# Fitting a nanobody to a helical surface

How can a nanobody's loops grip a surface where charged side chains sit among small hydrophobic patches? Polar groups need partners to replace the water they lose, while hydrocarbon needs a close fit. This is the problem posed by a largely helical site on a core-binding (CB) domain-containing protein from Neolewinella aurantiaca.

Target: MAHHPDCQPDIDRFVAHLRVAGMTSSTIINYARSLRDLMEYHHAEADAITARDILAFLAEREKSIGKSTLNTLCYALKYFYGKVLGDPDRIAVDFEDQLRNFSSRQANQFQPQTAR

Starting nanobody: QVQLQESGGGLVQAGGSLRLSCAASGNISSIKTMGWYRQAPGKERELVASILTSGFSNYADSVKGRFTISRDNAKNTVYLQMNSLKPEDTAVYYCAAAERYLLESQLGNPEAYDYWGQGTQVTVSS

Folding the sequences together gives this model.
């Protein structure tokens, strides 16, 4: 309903950075959409969204998008937080593993197989 | 315009199990986050667990591994399976719901939730 945080300043900043980095128009459009979707999902400024909040967003999106699209979404957000906001630790290197773990937990609340 | 109805509370011996249910009715398509809070006598209300429409969930450290929150989106019902109960789990348990996908930083803030149930008592005897 209300989208009180204005995501356009973060989007403009991201697009400007991507243009300077020489990204293609297609990449810029997809990356900007990725950030916009995240910010709109939580109705929050990009800097207020934690790694776990990003995982929550991706867990929702994986239900409706393919793996290739999900990978692009992950990389776009990783790029933004690491390169544009200067916070590479916001999204951990094992992010995709973390997402897989939460998705598995949703499908089966018990993890009786004790893989180590 | 959303009503939350809790059930499943009661008296149980330590080590036992209970399953709480929270059914949402009304304008339920707007609900994005649901959760369980509890308030023990003389203590502040605290988050126990939360869950998003996707099933993505969070737990208080004191209940991890013992409690499981789950969601049946078709019934708009959230469950809290409570295993290995301890006397310290004795509290009134409240269902809460928000019309937003709450941030991690907001999950423990009661003011972030739009709707609350009336509470159900859980008593764990030693």
């Amino acid at each position: 309903m209300a989208h009180h945080p204005d995501c356009q300043p973060d989007i403009d900043r991201f697009v400007a950075h991507l243009r300077v980095a020489g990204m293609t128009s297609s990449t810029i459009i997809n990356y900007a959409r990725s950030l916009r979707d995240l910010m709109e999902y939580h109705h929050a400024e990009a800097d207020a969204i934690t790694a776990r909040d990003i995982l929550a967003f991706l867990a929702e999106r994986e239900k409706s998008i393919g793996k290739s699209t999900l990978n692009t979404l992950c990389y776009a957000l990783k790029y933004f937080y690491g390169k544009v906001l200067g916070d590479p630790d916001r999204i951990a290197v094992d992010f995709e593993d973390q997402l897989r773990n939460f998705s598995s937990r949703q499908a089966n609340q018990f993890q009786p197989q004790t893989a180590r | 315009q959303v009503q939350l109805q809790e059930s499943g509370g009661g008296l149980v011996q330590a080590g036992g199990s209970l399953r709480l249910s929270c059914a949402a009715s009304g304008n339920i398509s707007s609900i994005k986050t649901m959760g369980w809070y509890r308030q023990a006598p003389g203590k502040e209300r605290e988050l126990v667990a939360s869950i998003l429409t996707s099933g993505f969930s969070n737990y208080a450290d004191s209940v991890k591994g013992r409690f499981t929150i789950s969601r049946d989106n078709a019934k708009n019902t959230v469950y809290l399976q409570m295993n290995s109960l301890k006397p310290e789990d004795t509290a009134v348990y409240y269902c809460a719901a928000a019309e937003r996908y709450l941030l991690e930083s907001q999950l423990g803030n009661p003011e972030a939730y739009d709707y609350w149930g009336q509470g159900t008592q859980v008593t764990v005897s030693s």

Structures and the effects of substitutions are all computed, not measured. Numbering is sequential along each chain. Each variant is made from the parent, the best design so far.

## F56→D

Problem: Binder F56, in the CDR2 loop, rests against target R52, L55, A56 and F102. True or false: F56→D changes predicted binding very little.

Solution: False; it deteriorates sharply, leaving no reliable pose. A short carboxylate probably cannot replace a ring on this largely hydrophobic patch.

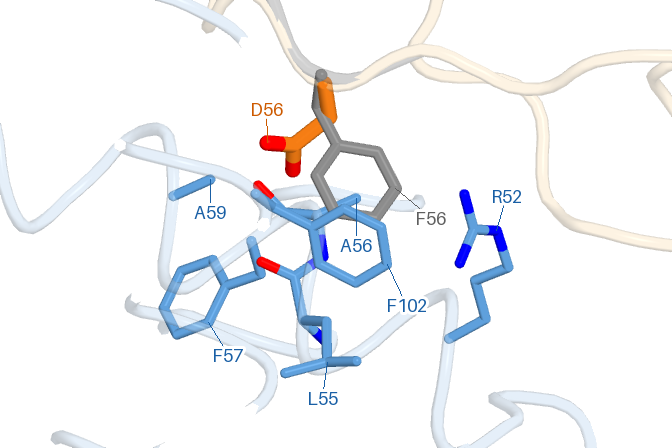
F56→D overlaid on the parent's pose near target R52, L55 and A56, with the old side chain gray, the new orange and target residues blue. In every panel, a dashed line is a polar contact in that particular model; the discussion ignores those that don't recur across predictions.

## S54→T

Problem: Binder S54, also in CDR2, lies against target E60 and hydrogen-bonds to it through the backbone. Would S54→T make a stronger or weaker candidate?

Solution: Far weaker, the prediction suggests, with no dependable placement. Threonine keeps the hydroxyl, but its extra methyl may disturb the loop.

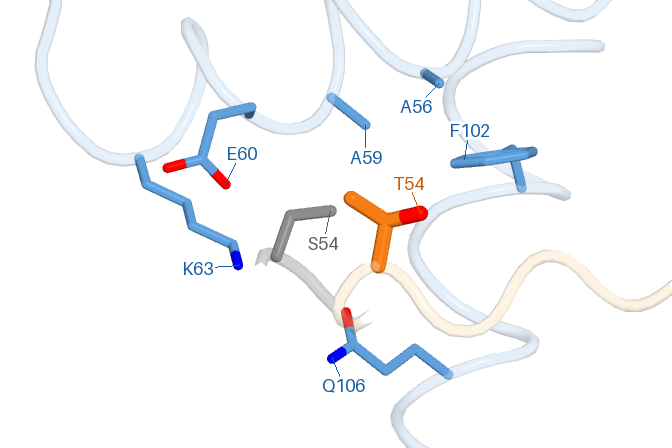
S54→T near target A56, E60 and K63.

## S54→A

Problem: Might S54→A, removing the hydroxyl beside target E60, weaken predicted binding?

Solution: Yes, greatly, and the pose becomes uncertain. Alanine adds no bulk, so the hydroxyl itself may matter, although a backbone bond does not explain why.

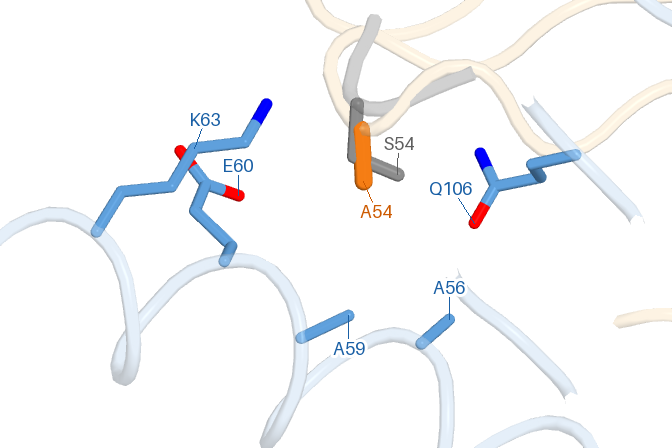
S54→A near target A59, E60 and K63.

## S54→L

Problem: True or false: S54→L, putting hydrocarbon where serine meets target E60, hardly alters modelled binding.

Solution: False; it falls steeply, and no convincing pose emerges. Leucine may be too large and oily for this charged neighbourhood.

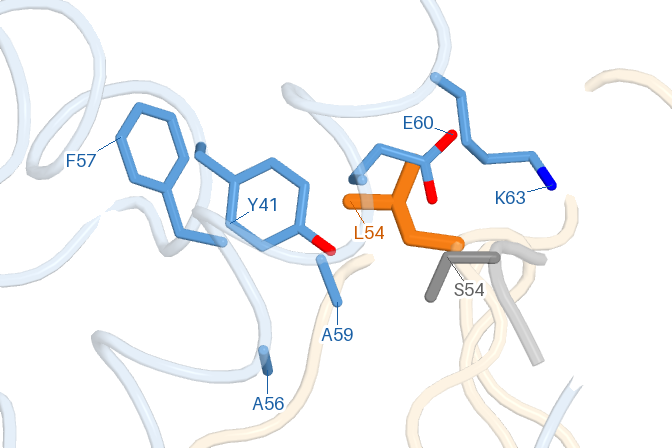
S54→L overlaid on the parent's pose near target A56 and E60.

## F56→L

Problem: F56→L keeps a hydrophobe where the ring meets target R52, L55, A56 and F102. Is this a stronger or weaker candidate?

Solution: Much weaker in the prediction, with no trustworthy pose. Hydrophobicity alone seems insufficient; the ring's flat shape probably counts.

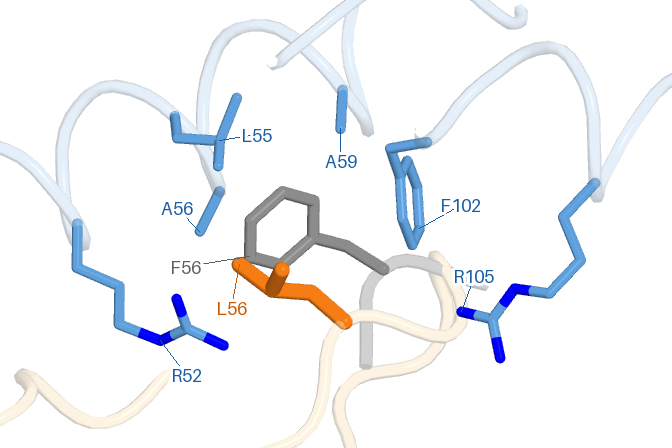
F56→L near target R52, L55 and F102.

## S54→R

Problem: Could you say whether S54→R, offering a positive charge where serine touches target E60, weakens predicted binding?

Solution: It does, severely, and placement is unresolved. Any charge attraction apparently fails to compensate for replacing the compact serine.

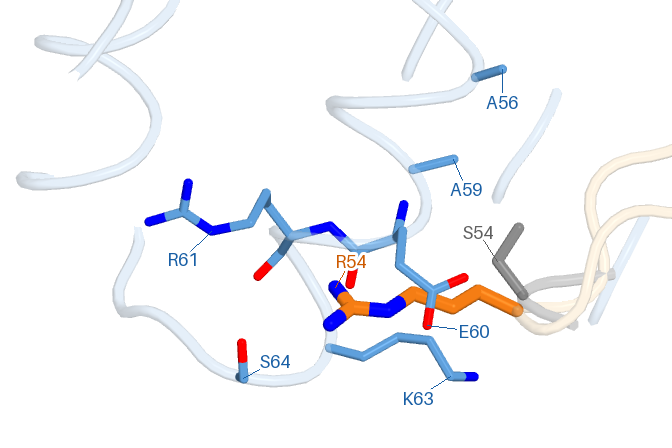
S54→R overlaid on the parent's pose near target E60 and K63.

## R100→P, Y101→H and D114→G

Problem: In CDR3, binder R100 hydrogen-bonds to target H42's backbone. Binder Y101 leans on target Y41 and bonds to H42 through its own backbone, while binder D114 has no steady contact. True or false: R100→P, Y101→H and D114→G together leave predicted binding much the same.

Solution: False; it improves, and this variant becomes the parent. P100 rests on target H43. H101 keeps tyrosine's contacts and adds a hydrogen bond to target Y41's backbone, while G114 makes no lasting contact. Binder L103 gains target A48, though binder T53 and S54 lose their bonds to E60. The new bond and packing plausibly help, but no single substitution can take the credit.

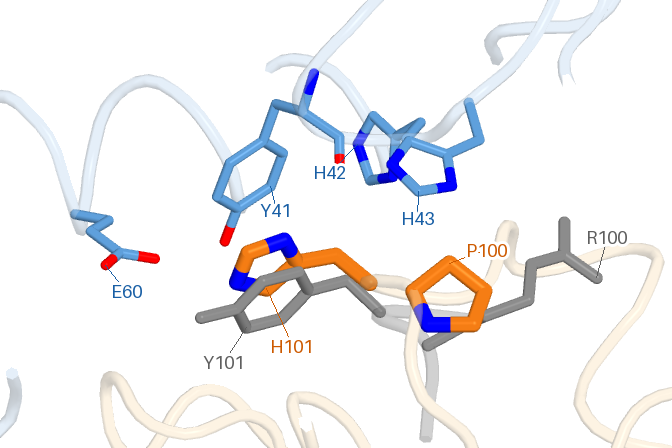
Y101→H and R100→P near target Y41, H42 and H43.

## H101→Y, L103→A and E104→Y

Problem: Binder H101 holds target Y41 and H42, and binder L103 nestles among H42, A44, A48, I49 and D53. Binder E104 hydrogen-bonds to T50, touches R52 and bonds through its backbone to D53, despite their like charges. Would H101→Y, L103→A and E104→Y make a stronger or weaker candidate?

Solution: Far weaker, the model suggests, with no settled pose. Packing and polar contacts probably suffer together, so blame cannot be divided.

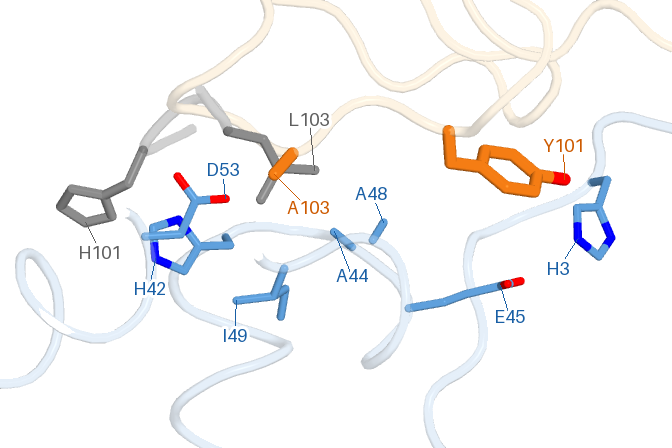
L103→A and H101→Y near target H42, A44 and I49.

## S57→T, P100→R and H101→Y

Problem: Binder S57's backbone bonds to target R52, binder P100 touches H43, and binder H101 engages Y41 and H42. Might S57→T, P100→R and H101→Y weaken predicted binding?

Solution: Yes, greatly. The pose shifts, and although most of these contacts persist, Y101 lacks the bond to target Y41's backbone. That may contribute, but hardly explains so large a decline.

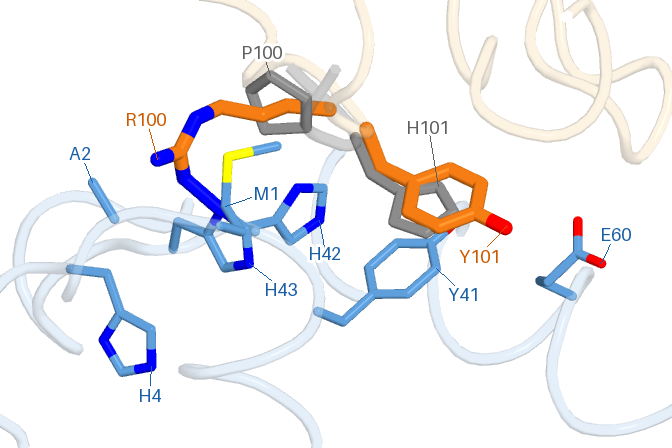
H101→Y and P100→R near target Y41, H42 and H43.

## G55→R, F56→Y and E104→P

Problem: Binder G55 grazes target F102 and Q106, binder F56 covers the patch around L55, and binder E104 engages T50, R52 and D53. True or false: G55→R, F56→Y and E104→P barely affect modelled binding.

Solution: False; it drops sharply, without a credible pose. Losing glycine's flexibility, adding a hydroxyl or removing a backbone NH could each be responsible.

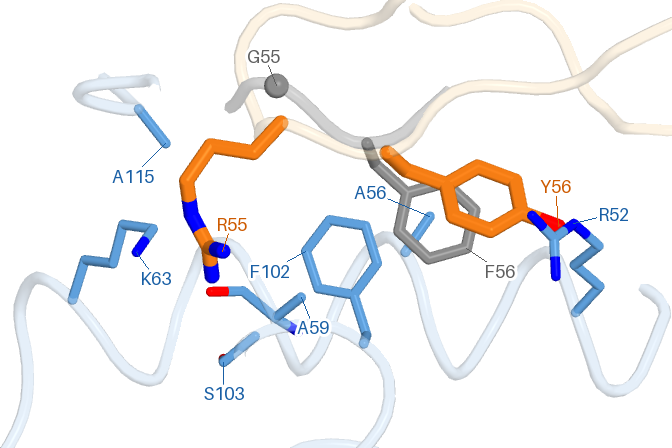
F56→Y and G55→R overlaid on the parent's pose near target R52, A56 and F102.

## H101→W

Problem: Binder H101 packs against target Y41 and bonds to Y41 and H42. Would H101→W make a stronger or weaker candidate?

Solution: Much weaker, by prediction, and its placement is doubtful. The double ring may not fit where a single ring does.

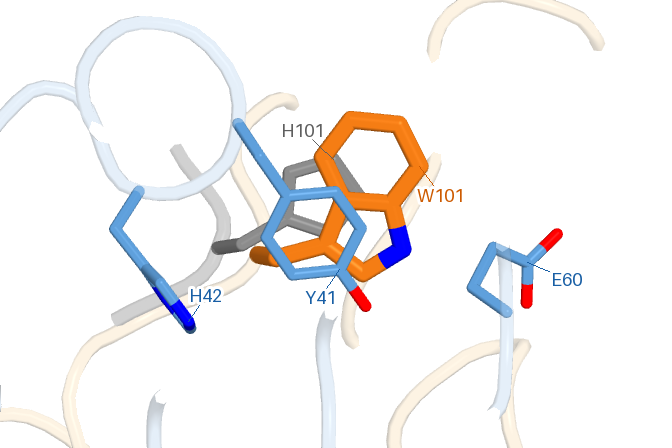
H101→W near target Y41 and H42.

## L52→I, T53→I and E104→R

Problem: Binder L52 brushes target Y41 and A56, binder T53 brushes E60, and binder E104 sits by T50, R52 and D53. Do you expect L52→I, T53→I and E104→R to weaken predicted binding?

Solution: They do, severely, leaving no reliable pose. Arginine could attract target D53 yet repel R52, though either isoleucine might also be at fault.

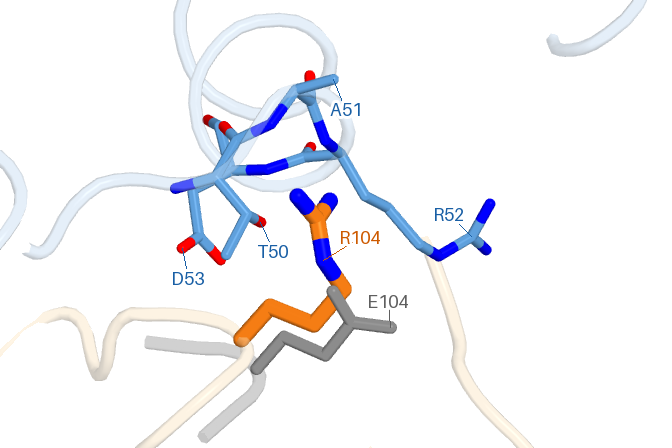
E104→R overlaid on the parent's pose near target T50, R52 and D53.

## F56→W

Problem: True or false: F56→W, enlarging the ring on target R52, L55, A56 and F102, changes predicted binding very little.

Solution: False; it deteriorates. Tryptophan keeps those contacts and reaches target A59, but the pose moves. Binder T53 regains target E60 and binder E104 forms a salt bridge with R52, while the S57–R52 and E104–T50 hydrogen bonds disappear. The larger ring seems to fit only by displacing its neighbours.

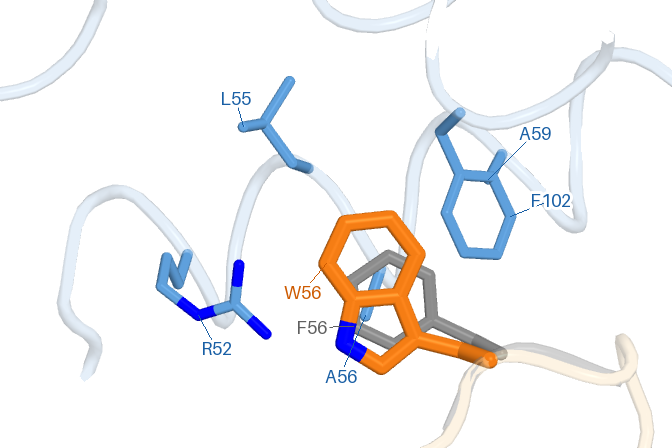
F56→W near target R52, L55, A56 and A59.

## S54→I

Problem: In this parent, binder S54 simply rests against target E60. Would S54→I make a stronger or weaker candidate?

Solution: Far weaker, the prediction says. Isoleucine touches target A56 as well as E60. Binder F56 gains a backbone bond to Q106 but leaves L55, and binder E104 trades its T50 bond for an R52 salt bridge. As with the other replacements, serine's combination of smallness and polarity seems to be missed.

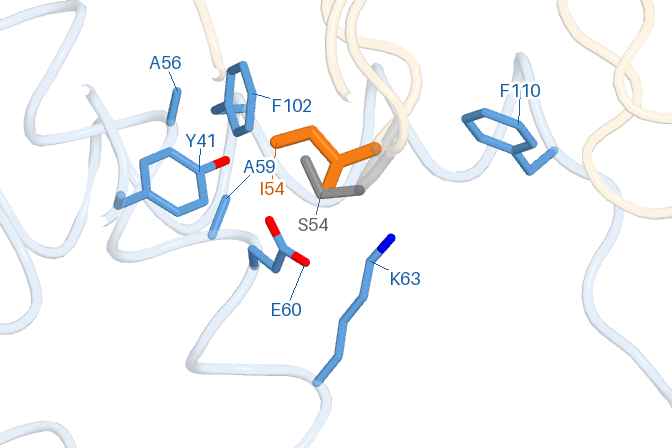
S54→I near target A56 and E60.

## P100→V

Problem: Binder P100 lies against target H43. Might P100→V weaken predicted binding?

Solution: Not weaker; stronger, in fact, and this becomes the parent. Valine still touches H43, while binder T53 and S54 recover their hydrogen bonds to target E60. Releasing proline's backbone constraint may let both loops settle.

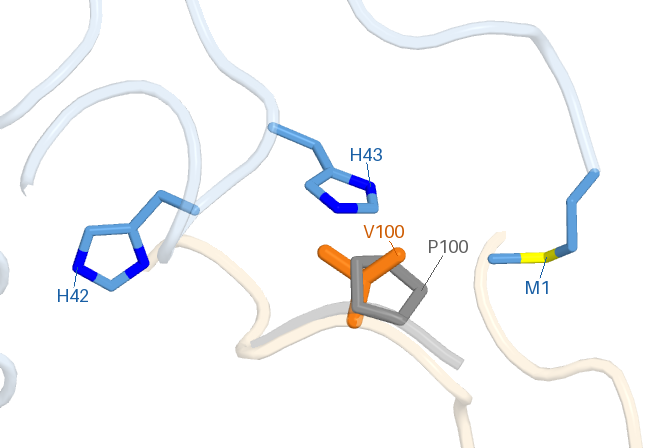
P100→V near target H42 and H43.

## L103→A

Problem: Binder L103 contacts target H42, A44, A48, I49 and D53. True or false: L103→A leaves modelled binding nearly unchanged.

Solution: False; it declines. Alanine reaches only H42, the pose shifts, and both CDR2 bonds to target E60 vanish. Leucine probably steadies the whole interface by filling this hollow.

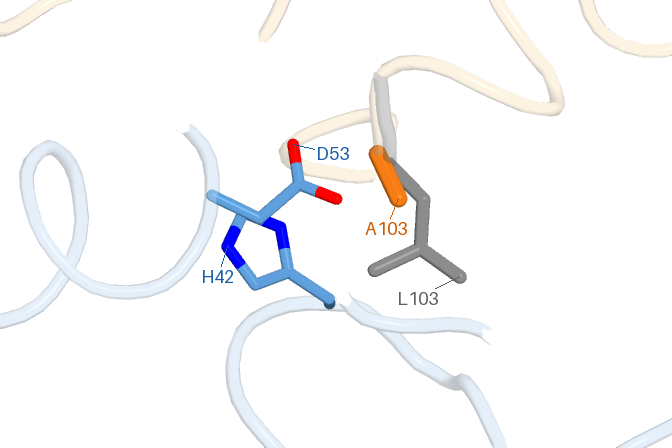
L103→A near target H42 and D53, with the parent overlaid on the new pose.

## What this target wants

The best design carries R100→V, Y101→H and D114→G. It is predicted to bind better than the start, with moderate confidence in its interface.

Final nanobody: QVQLQESGGGLVQAGGSLRLSCAASGNISSIKTMGWYRQAPGKERELVASILTSGFSNYADSVKGRFTISRDNAKNTVYLQMNSLKPEDTAVYYCAAAEVHLLESQLGNPEAYGYWGQGTQVTVSS

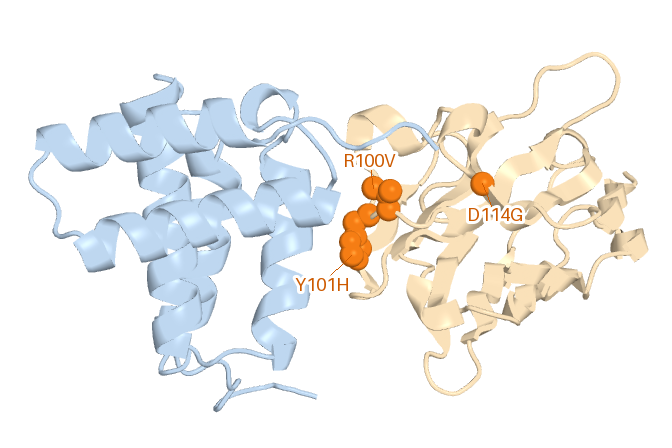
The final complex, with the target pale blue, the binder pale orange and changed side chains as orange spheres.

In CDR2, the predictions favor phenylalanine at binder 56, over target R52, L55 and A56, and small, polar serine at 54, beside E60. Binder T53 and S57 add hydrogen bonds to E60 and R52.

In CDR3, they favor valine over proline at binder 100, against target H43, and a compact, hydrogen-bonding histidine at 101, by Y41 and H42. Leucine at 103 fills the hollow around target A44 and I49. Binder E104 bonds to T50 and D53, although neither it nor G114 is tested alone.

The predictions argue against replacing binder S54 or F56, placing tryptophan at 101 or shrinking L103. On this surface, extra contacts do not guarantee a better fit.